# Fitting a minibinder to a Nocardia integrase-like protein

How do you cover a surface where oily and charged side chains sit next to each other? The site on this integrase-like protein from Nocardia mixes alanines, leucines and aromatic rings with lysine, glutamate and aspartate. A binder has to bury the nonpolar parts while leaving the charges either water or a suitable partner.

Target sequence: MNGTGHVLVNVRKFAGGTWSAVCVCGHEVSSRDRSLAVAGLYKHTIDAARPPCPTPHKTRYGTEAEALAAISKFLRRTANGLRPTRTYQCPSGQHWHTTKHPARKNAS

Starting minibinder, 93 residues: SENERQFEAVAAENRSIGETVKRFALDGPSLDEADALKKRQMRQLDDGVSLLLKLVASPSPDDQRLAQRLAPQFATLISNFNITMMIIAKLSQ

Predicted complex (target, then binder):
């Protein structure tokens, strides 16, 4: 039986200096930096295996830093109004969300 | 094993970088501080990829398992690096 996983099958450098890393599924990550191409391909394998999110309407952030960046006054220009002010880890344990509500019993 | 110690070092440095990235994302650093973080992250990325390539070339089942454990580390590395680049872009305006 053929597997349907996600794994790096090739890394090569093209003329012009671009590196390409390729997954068995055909997904490709290109970069002028080899390490970024390889690591980016491995991030794809994690993203492809992501478990179901119980709040699928919310933006999924892969790290706490990404979620914090999304609410940061320093990094974002924001309009007035109700805005997310906190981050929390999804109950699935694989990613992060933002919220403007106080913590609830079901929140992380 | 030496490969497991190298993995633990990659993971520990990744956590440390993550704490700094979170702090910088909330409370903007100087451009010099952000540039230093970027260089630290590029070195960490190179170290992680070098370990990965060694592990995937190894016939050892333990090394193959360690290679699989590196994948979440790379997802974190890439995400944090992208945040650092956003910080630098903001500070350079």

All structures and binding outcomes here come from computation, and none has been measured.

The binder meets the site with three helices. Helix 1 faces the target between Glu64 and Ser72, helix 2 faces it between Asp33 and Tyr42, and helix 3 spans both regions. Each mutant is compared with the baseline, meaning the best design so far, which at first is the starting sequence.

## F24L

Phe24, on binder helix 1, only grazes the target's Phe74. With leucine in its place, the model finds binding about as likely as before. Leu24 makes the same glancing contact, which suggests that the ring adds little to the interface.

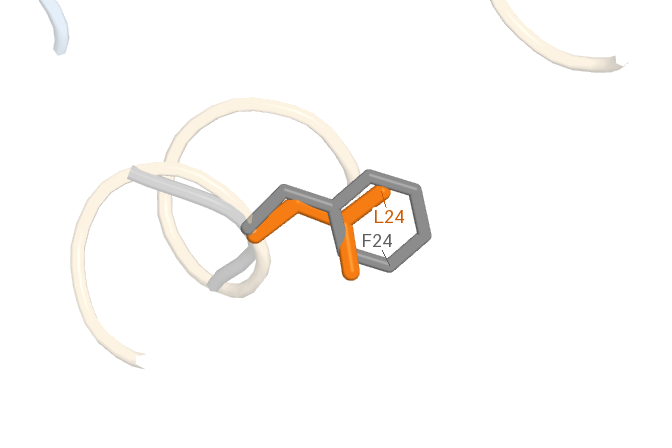
F24L, with the old side chain in gray and the new one in orange; target residues, blue in close-ups, are too distant to appear here. The close-ups each come from a single predicted structure, whose polar contacts are dashed; only those that persist from model to model count as bonds in the text.

## F74Y

The binder has its own Phe74, on helix 3, resting against target Ala39 and Tyr42. Adding a hydroxyl to make tyrosine leaves the predicted chance of binding about level. Tyr74 merely brushes Ala39, while binder Ile78 loses target Gly40 and binder Ser79 loses target Thr63. The contacts do not explain why these losses are tolerated, and the baseline keeps phenylalanine.

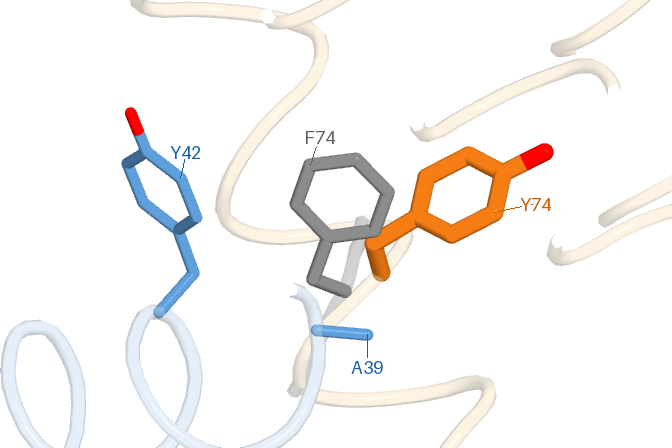
F74Y beside target Ala39 and Tyr42.

## A75M

Methionine replaces Ala75, a small helix 3 residue tucked against target Lys43 and Ile46. This mutant is less likely to bind, by the model. Met75 keeps both partners and reaches target Gly62, but binder Lys22 stops packing against target Glu64. A long nonpolar chain may sit awkwardly in this partly charged spot and shift the binder.

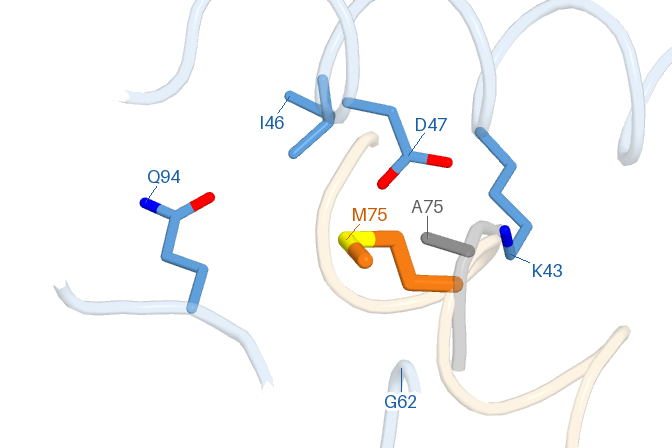
A75M among target Lys43, Ile46, Asp47, Gly62 and Gln94.

## L26R

On helix 1, Leu26 lightly contacts target Leu68, Ser72 and Phe74. Changing it to arginine lowers the modelled likelihood of binding. Arg26 still skims Ser72 and Phe74 but no longer reaches Leu68, so a charge is probably a poor match for this largely nonpolar edge.

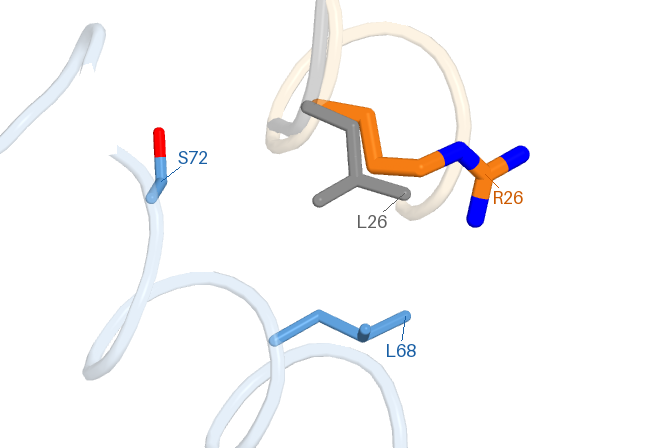
L26R with target Leu68 and Ser72.

## K90T

Lys90, near the end of helix 3, lies against the target's Phe74 and here becomes threonine. The model sees little difference. Thr90 holds that contact and binder Pro29 joins it, while binder Ser79 loses target Thr63. The ring apparently needs neither the length nor the charge of lysine.

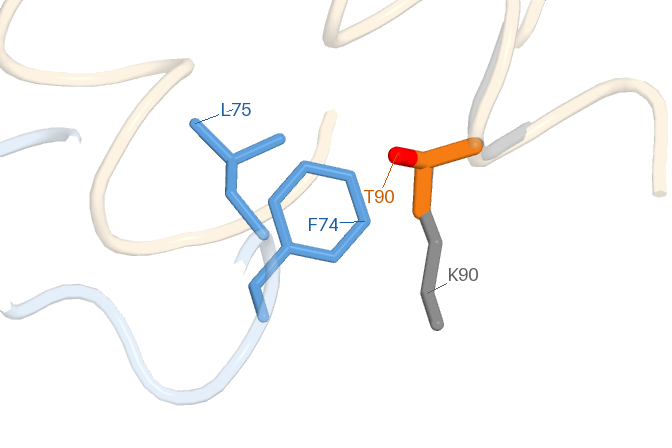
K90T next to target Phe74 and Leu75.

## A71K

Ala71 of helix 3 nestles against target Tyr42 and Ile46. With lysine there, the design is far less likely to bind, according to the model. No reliable bound arrangement emerges, so new contacts cannot be described. One plausible reading is that a space suited to a methyl group cannot take a long, charged chain.

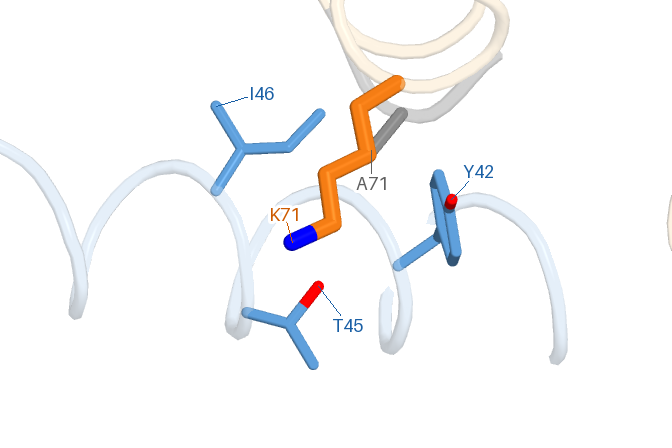
A71K with target Tyr42, Thr45 and Ile46.

## S79V

Further along helix 3, Ser79 touches target Thr63 and Glu66 and hydrogen-bonds to the glutamate. Substituting valine makes binding less likely in the model, which cannot place the mutant with confidence. Valine has no hydroxyl, so the likely cost is a greasy branch where the carboxylate had a polar partner.

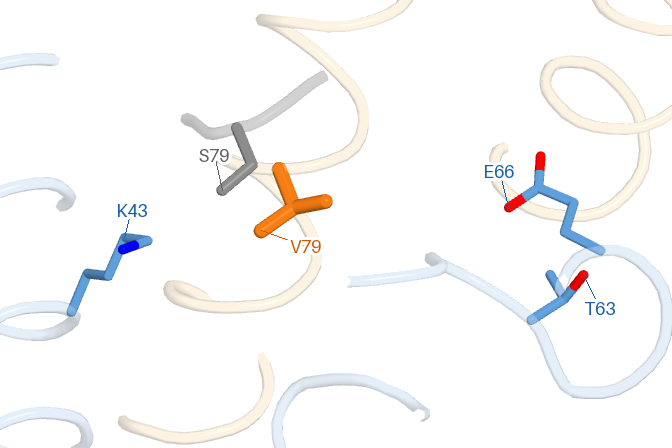
S79V near target Lys43, Thr63 and Glu66.

## K22F

Lys22 on helix 1 lies along target Glu64, Ala65 and Leu68, forming a salt bridge with Glu64. The phenylalanine mutant is predicted to be less likely to bind. Its ring still covers Ala65 and Leu68 but leaves Glu64, pointing to the missing charge pair as the probable cause.

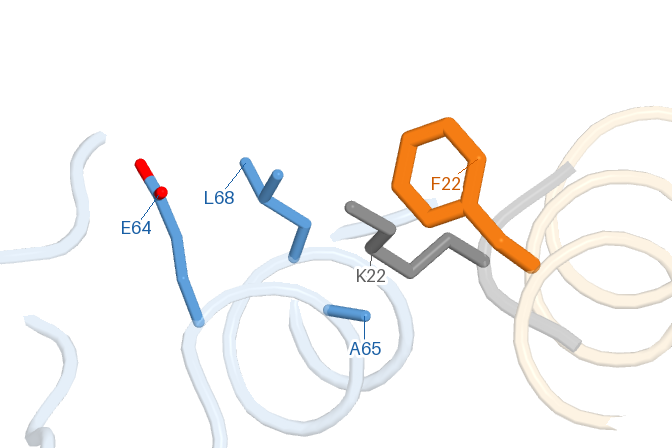
K22F against target Glu64, Ala65 and Leu68.

## L52M

Leu52, on helix 2, leans on target Tyr42 and is swapped for methionine. By the model, this design is more likely to bind. Met52 has the same partner, although binder Ala71 loses its packing with Tyr42 and binder Ser79 with target Thr63. The contacts alone do not explain the gain; perhaps a flexible, sulfur-containing chain fits the ring better than branched leucine does. L52M is carried forward as the baseline.

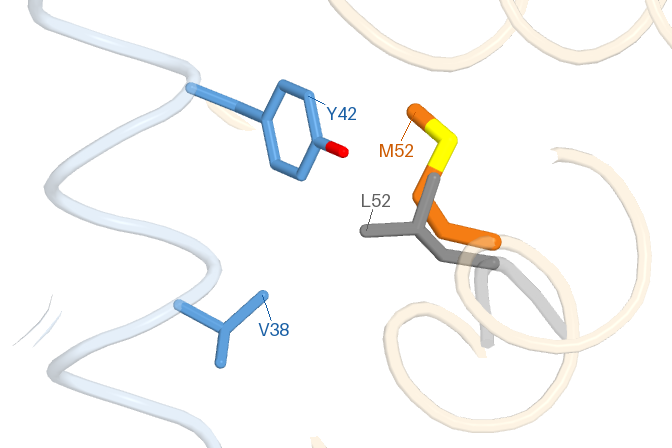
L52M beside target Val38 and Tyr42.

## A25V

Ala25 of helix 1 touches target Ala69, and its backbone hydrogen-bonds to target Ser72. Enlarging it to valine leaves the computed prospects of binding essentially unchanged. Val25 keeps both interactions and picks up target Leu68, just as binder Leu26 loses it. The exchange may simply cancel out.

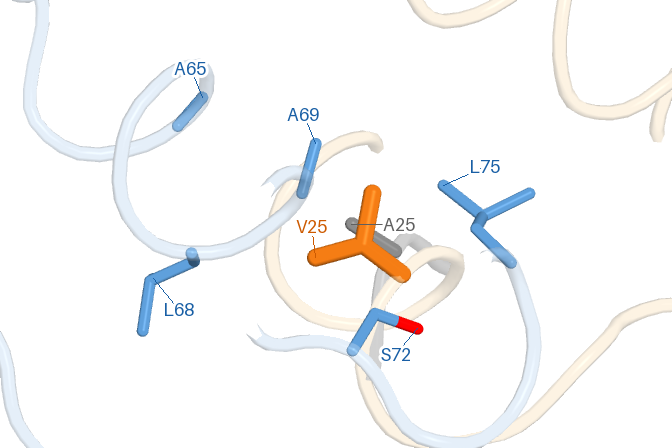
A25V among target Ala65, Leu68, Ala69, Ser72 and Leu75.

## D46T

Binder Asp46, on helix 2, hydrogen-bonds to target Ser35 while sitting near another negative charge, target Asp33. Replace it with neutral threonine, and the model rates binding as far less likely. Thr46 still bonds to Ser35 and the like-charge pairing is gone, though binder Ile83 loses target Ala69. These changes do not readily account for so large a drop. Aspartate's particular hydrogen-bond geometry may matter more than the nearby repulsion.

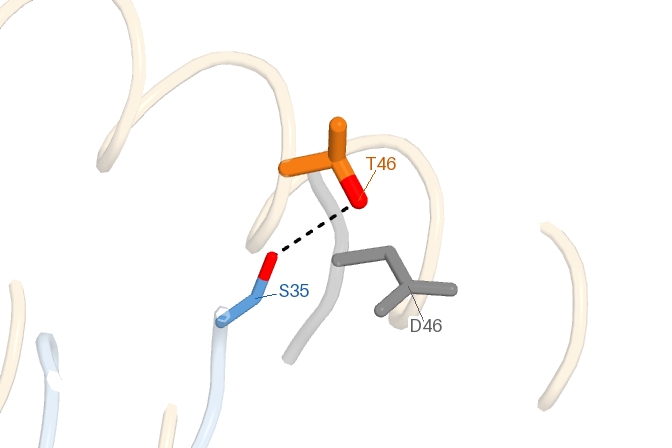
D46T with target Ser35.

## F81R

Arginine takes the place of Phe81, a helix 3 residue that covers target Leu36. Predicted binding is about as likely as for the baseline. Arg81 also lies against Leu36, presumably using the carbon portion of its chain as a stand-in for the ring.

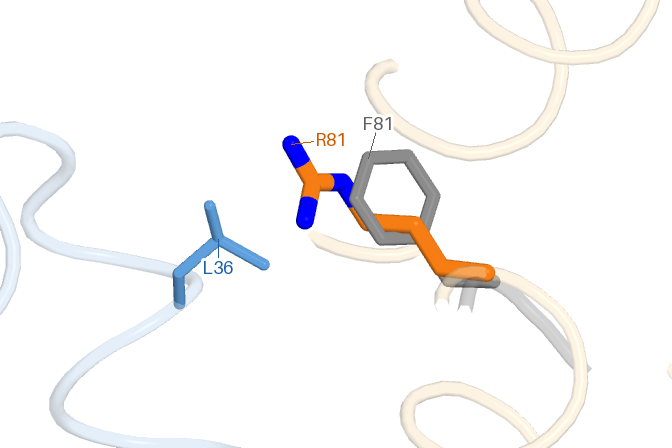
F81R next to target Leu36.

## A75K

Binder Ala75, still in contact with target Lys43 and Ile46, now becomes lysine. The modelled chance of binding falls sharply, and the complex has no dependable predicted structure. Forcing a long, positive side chain next to the target's own Lys43 is a likely source of trouble.

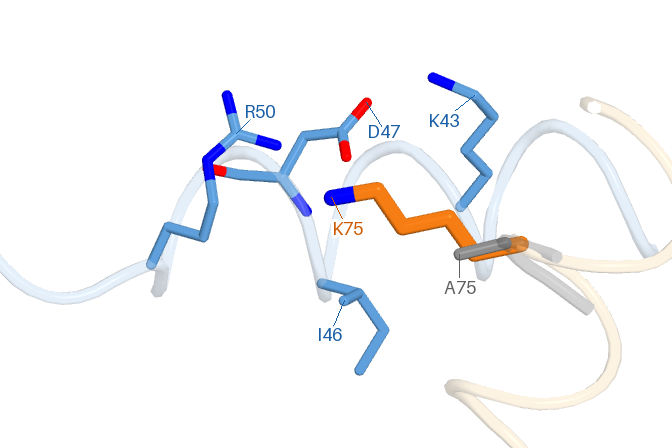
A75K laid onto the earlier design's pose, with target Lys43, Ile46, Asp47 and Arg50.

## F74Y with L52M in place

Binder Phe74, against target Ala39 and Tyr42, is again changed to tyrosine, now in a design carrying Met52. This time the model judges the mutant less likely to bind. Tyr74 keeps both partners and binder Ser79 regains target Thr63, but binder Ala75 loses target Lys43. Binder positions 52 and 74 share Tyr42, so methionine might leave less freedom to accommodate the hydroxyl. A mutation tolerated in one background need not be tolerated in another.

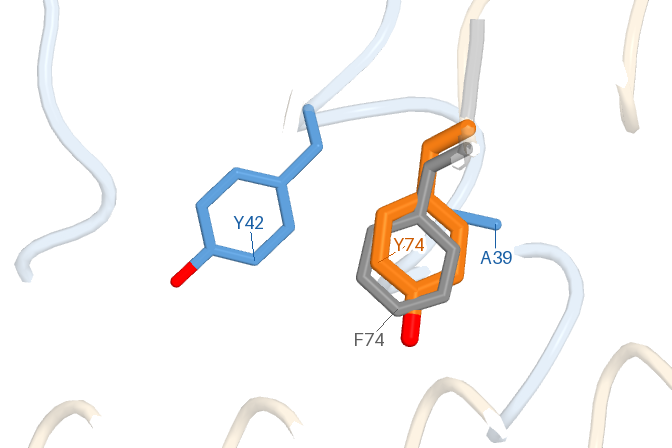
F74Y with target Ala39 and Tyr42.

## A75Q

Here glutamine replaces binder Ala75 beside target Lys43 and Ile46. Binding comes out neither more nor less likely in the model, and alanine stays. Gln75 retains both contacts, reaches target Gly62 and hydrogen-bonds to target Asp47, while binder Val49 gains target Ala39. Size alone therefore cannot explain the methionine and lysine results. A neutral amide may pay for its bulk by finding a polar partner.

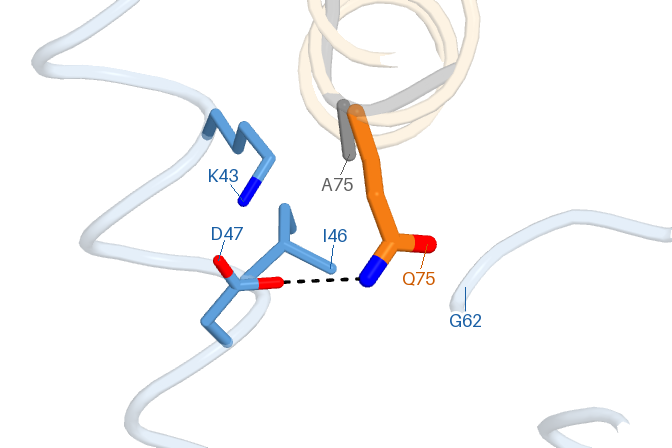
A75Q among target Lys43, Ile46, Asp47 and Gly62.

## I83V

Ile83 on helix 3 sits over target Ala65, Glu66 and Ala69. Trimming it by one carbon to valine gives a design that the model considers more likely to bind. Val83 keeps the same partners, and binder Ser79 and Asn80 both settle against target Thr63. The smaller side chain probably lets this part of the helix seat more closely. I83V joins L52M in the baseline.

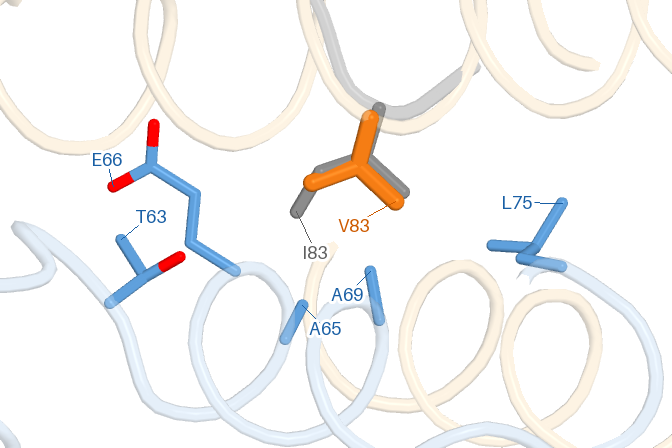
I83V with target Thr63, Ala65, Glu66, Ala69 and Leu75.

## D35L

Binder Asp35, on helix 2, has no lasting contact with the target. Turning it into leucine has no appreciable effect on the predicted likelihood of binding. Leu35 finds no steady partner either, which is probably why such a large chemical change matters so little.

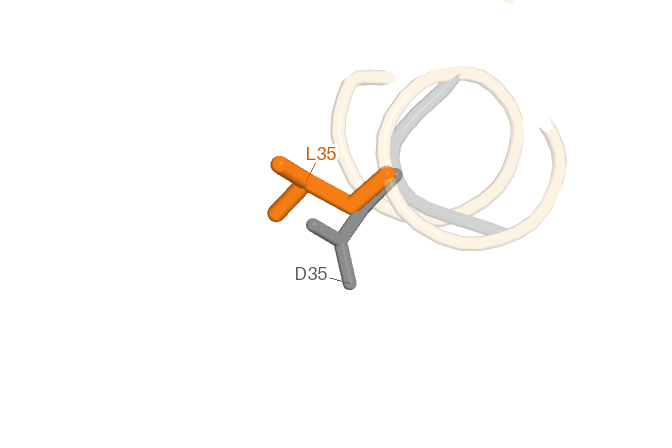
D35L, with no target residue near enough to be drawn.

## L53E

Leu53 of helix 2, which just brushes target Arg34, is changed to glutamate. The mutant and the baseline are about equally likely to bind, by the model, so leucine remains. Glu53 does form a salt bridge with Arg34, but at the rim of an interface, competition from water may leave such a pair with little net value.

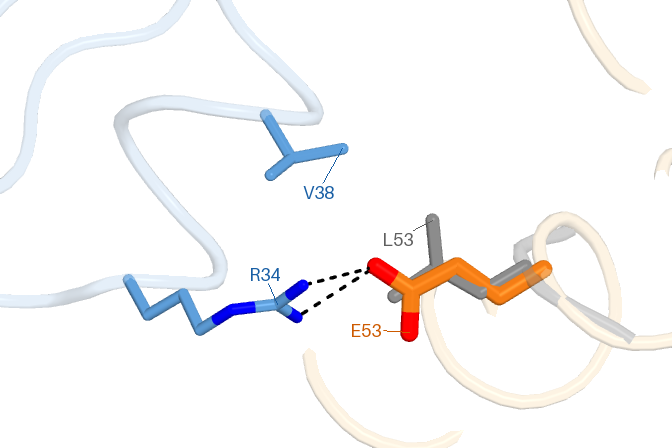
L53E beside target Arg34 and Val38.

## The final design: L52M/I83V

The best design in the series is L52M/I83V. The model rates it far more likely to bind than the starting sequence and predicts its interface with confidence.

Final sequence: SENERQFEAVAAENRSIGETVKRFALDGPSLDEADALKKRQMRQLDDGVSLMLKLVASPSPDDQRLAQRLAPQFATLISNFNVTMMIIAKLSQ

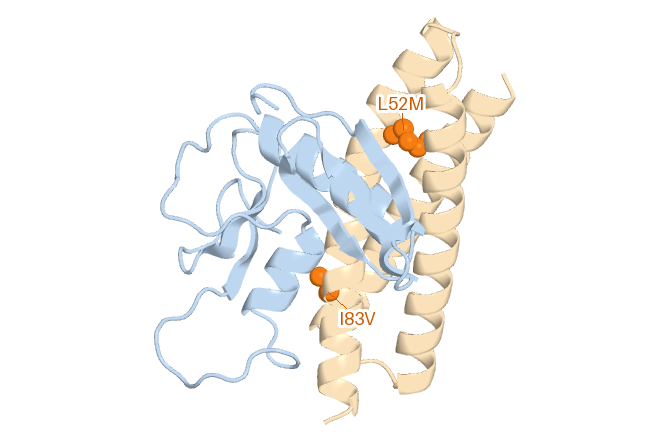
The whole final complex, with the target in pale blue, the binder in pale orange and the side chains changed by L52M/I83V as orange spheres.

## What this target wants from a binder

The predictions favor a closely fitted, mostly nonpolar face built around helix 3. Binder Ala71, Pro72, Phe74, Ala75 and Ile78 cover the target helix from Ala39 to Ile46. Binder Val83 sits over target Ala65, Glu66 and Ala69, and binder Ile87, Lys90 and Leu91 gather around the target's Phe74. From helix 2, Leu45, Val49 and Met52 meet target Leu36, Val38 and Tyr42, respectively. Small differences in shape count, with methionine preferred to leucine at binder position 52 and valine to isoleucine at 83. Phenylalanine is the safer choice at 74, and alanine suits 71 and 75, although 75 also accepts glutamine.

Among the polar contacts, the model favors keeping binder Lys22 paired with target Glu64 and binder Ser79 bonded to target Glu66. It also strongly prefers binder Asp46 to threonine opposite target Ser35, despite the neighboring negative charge.

The predictions argue against lysine at binder positions 71 and 75, methionine at 75, arginine at 26, and nonpolar replacements such as phenylalanine at 22 or valine at 79. Positions 24, 25, 35, 53, 81 and 90 tolerate the substitutions tried without gaining from them. Overall, the model favors refining the fit of existing nonpolar contacts while keeping the polar partnerships among them intact.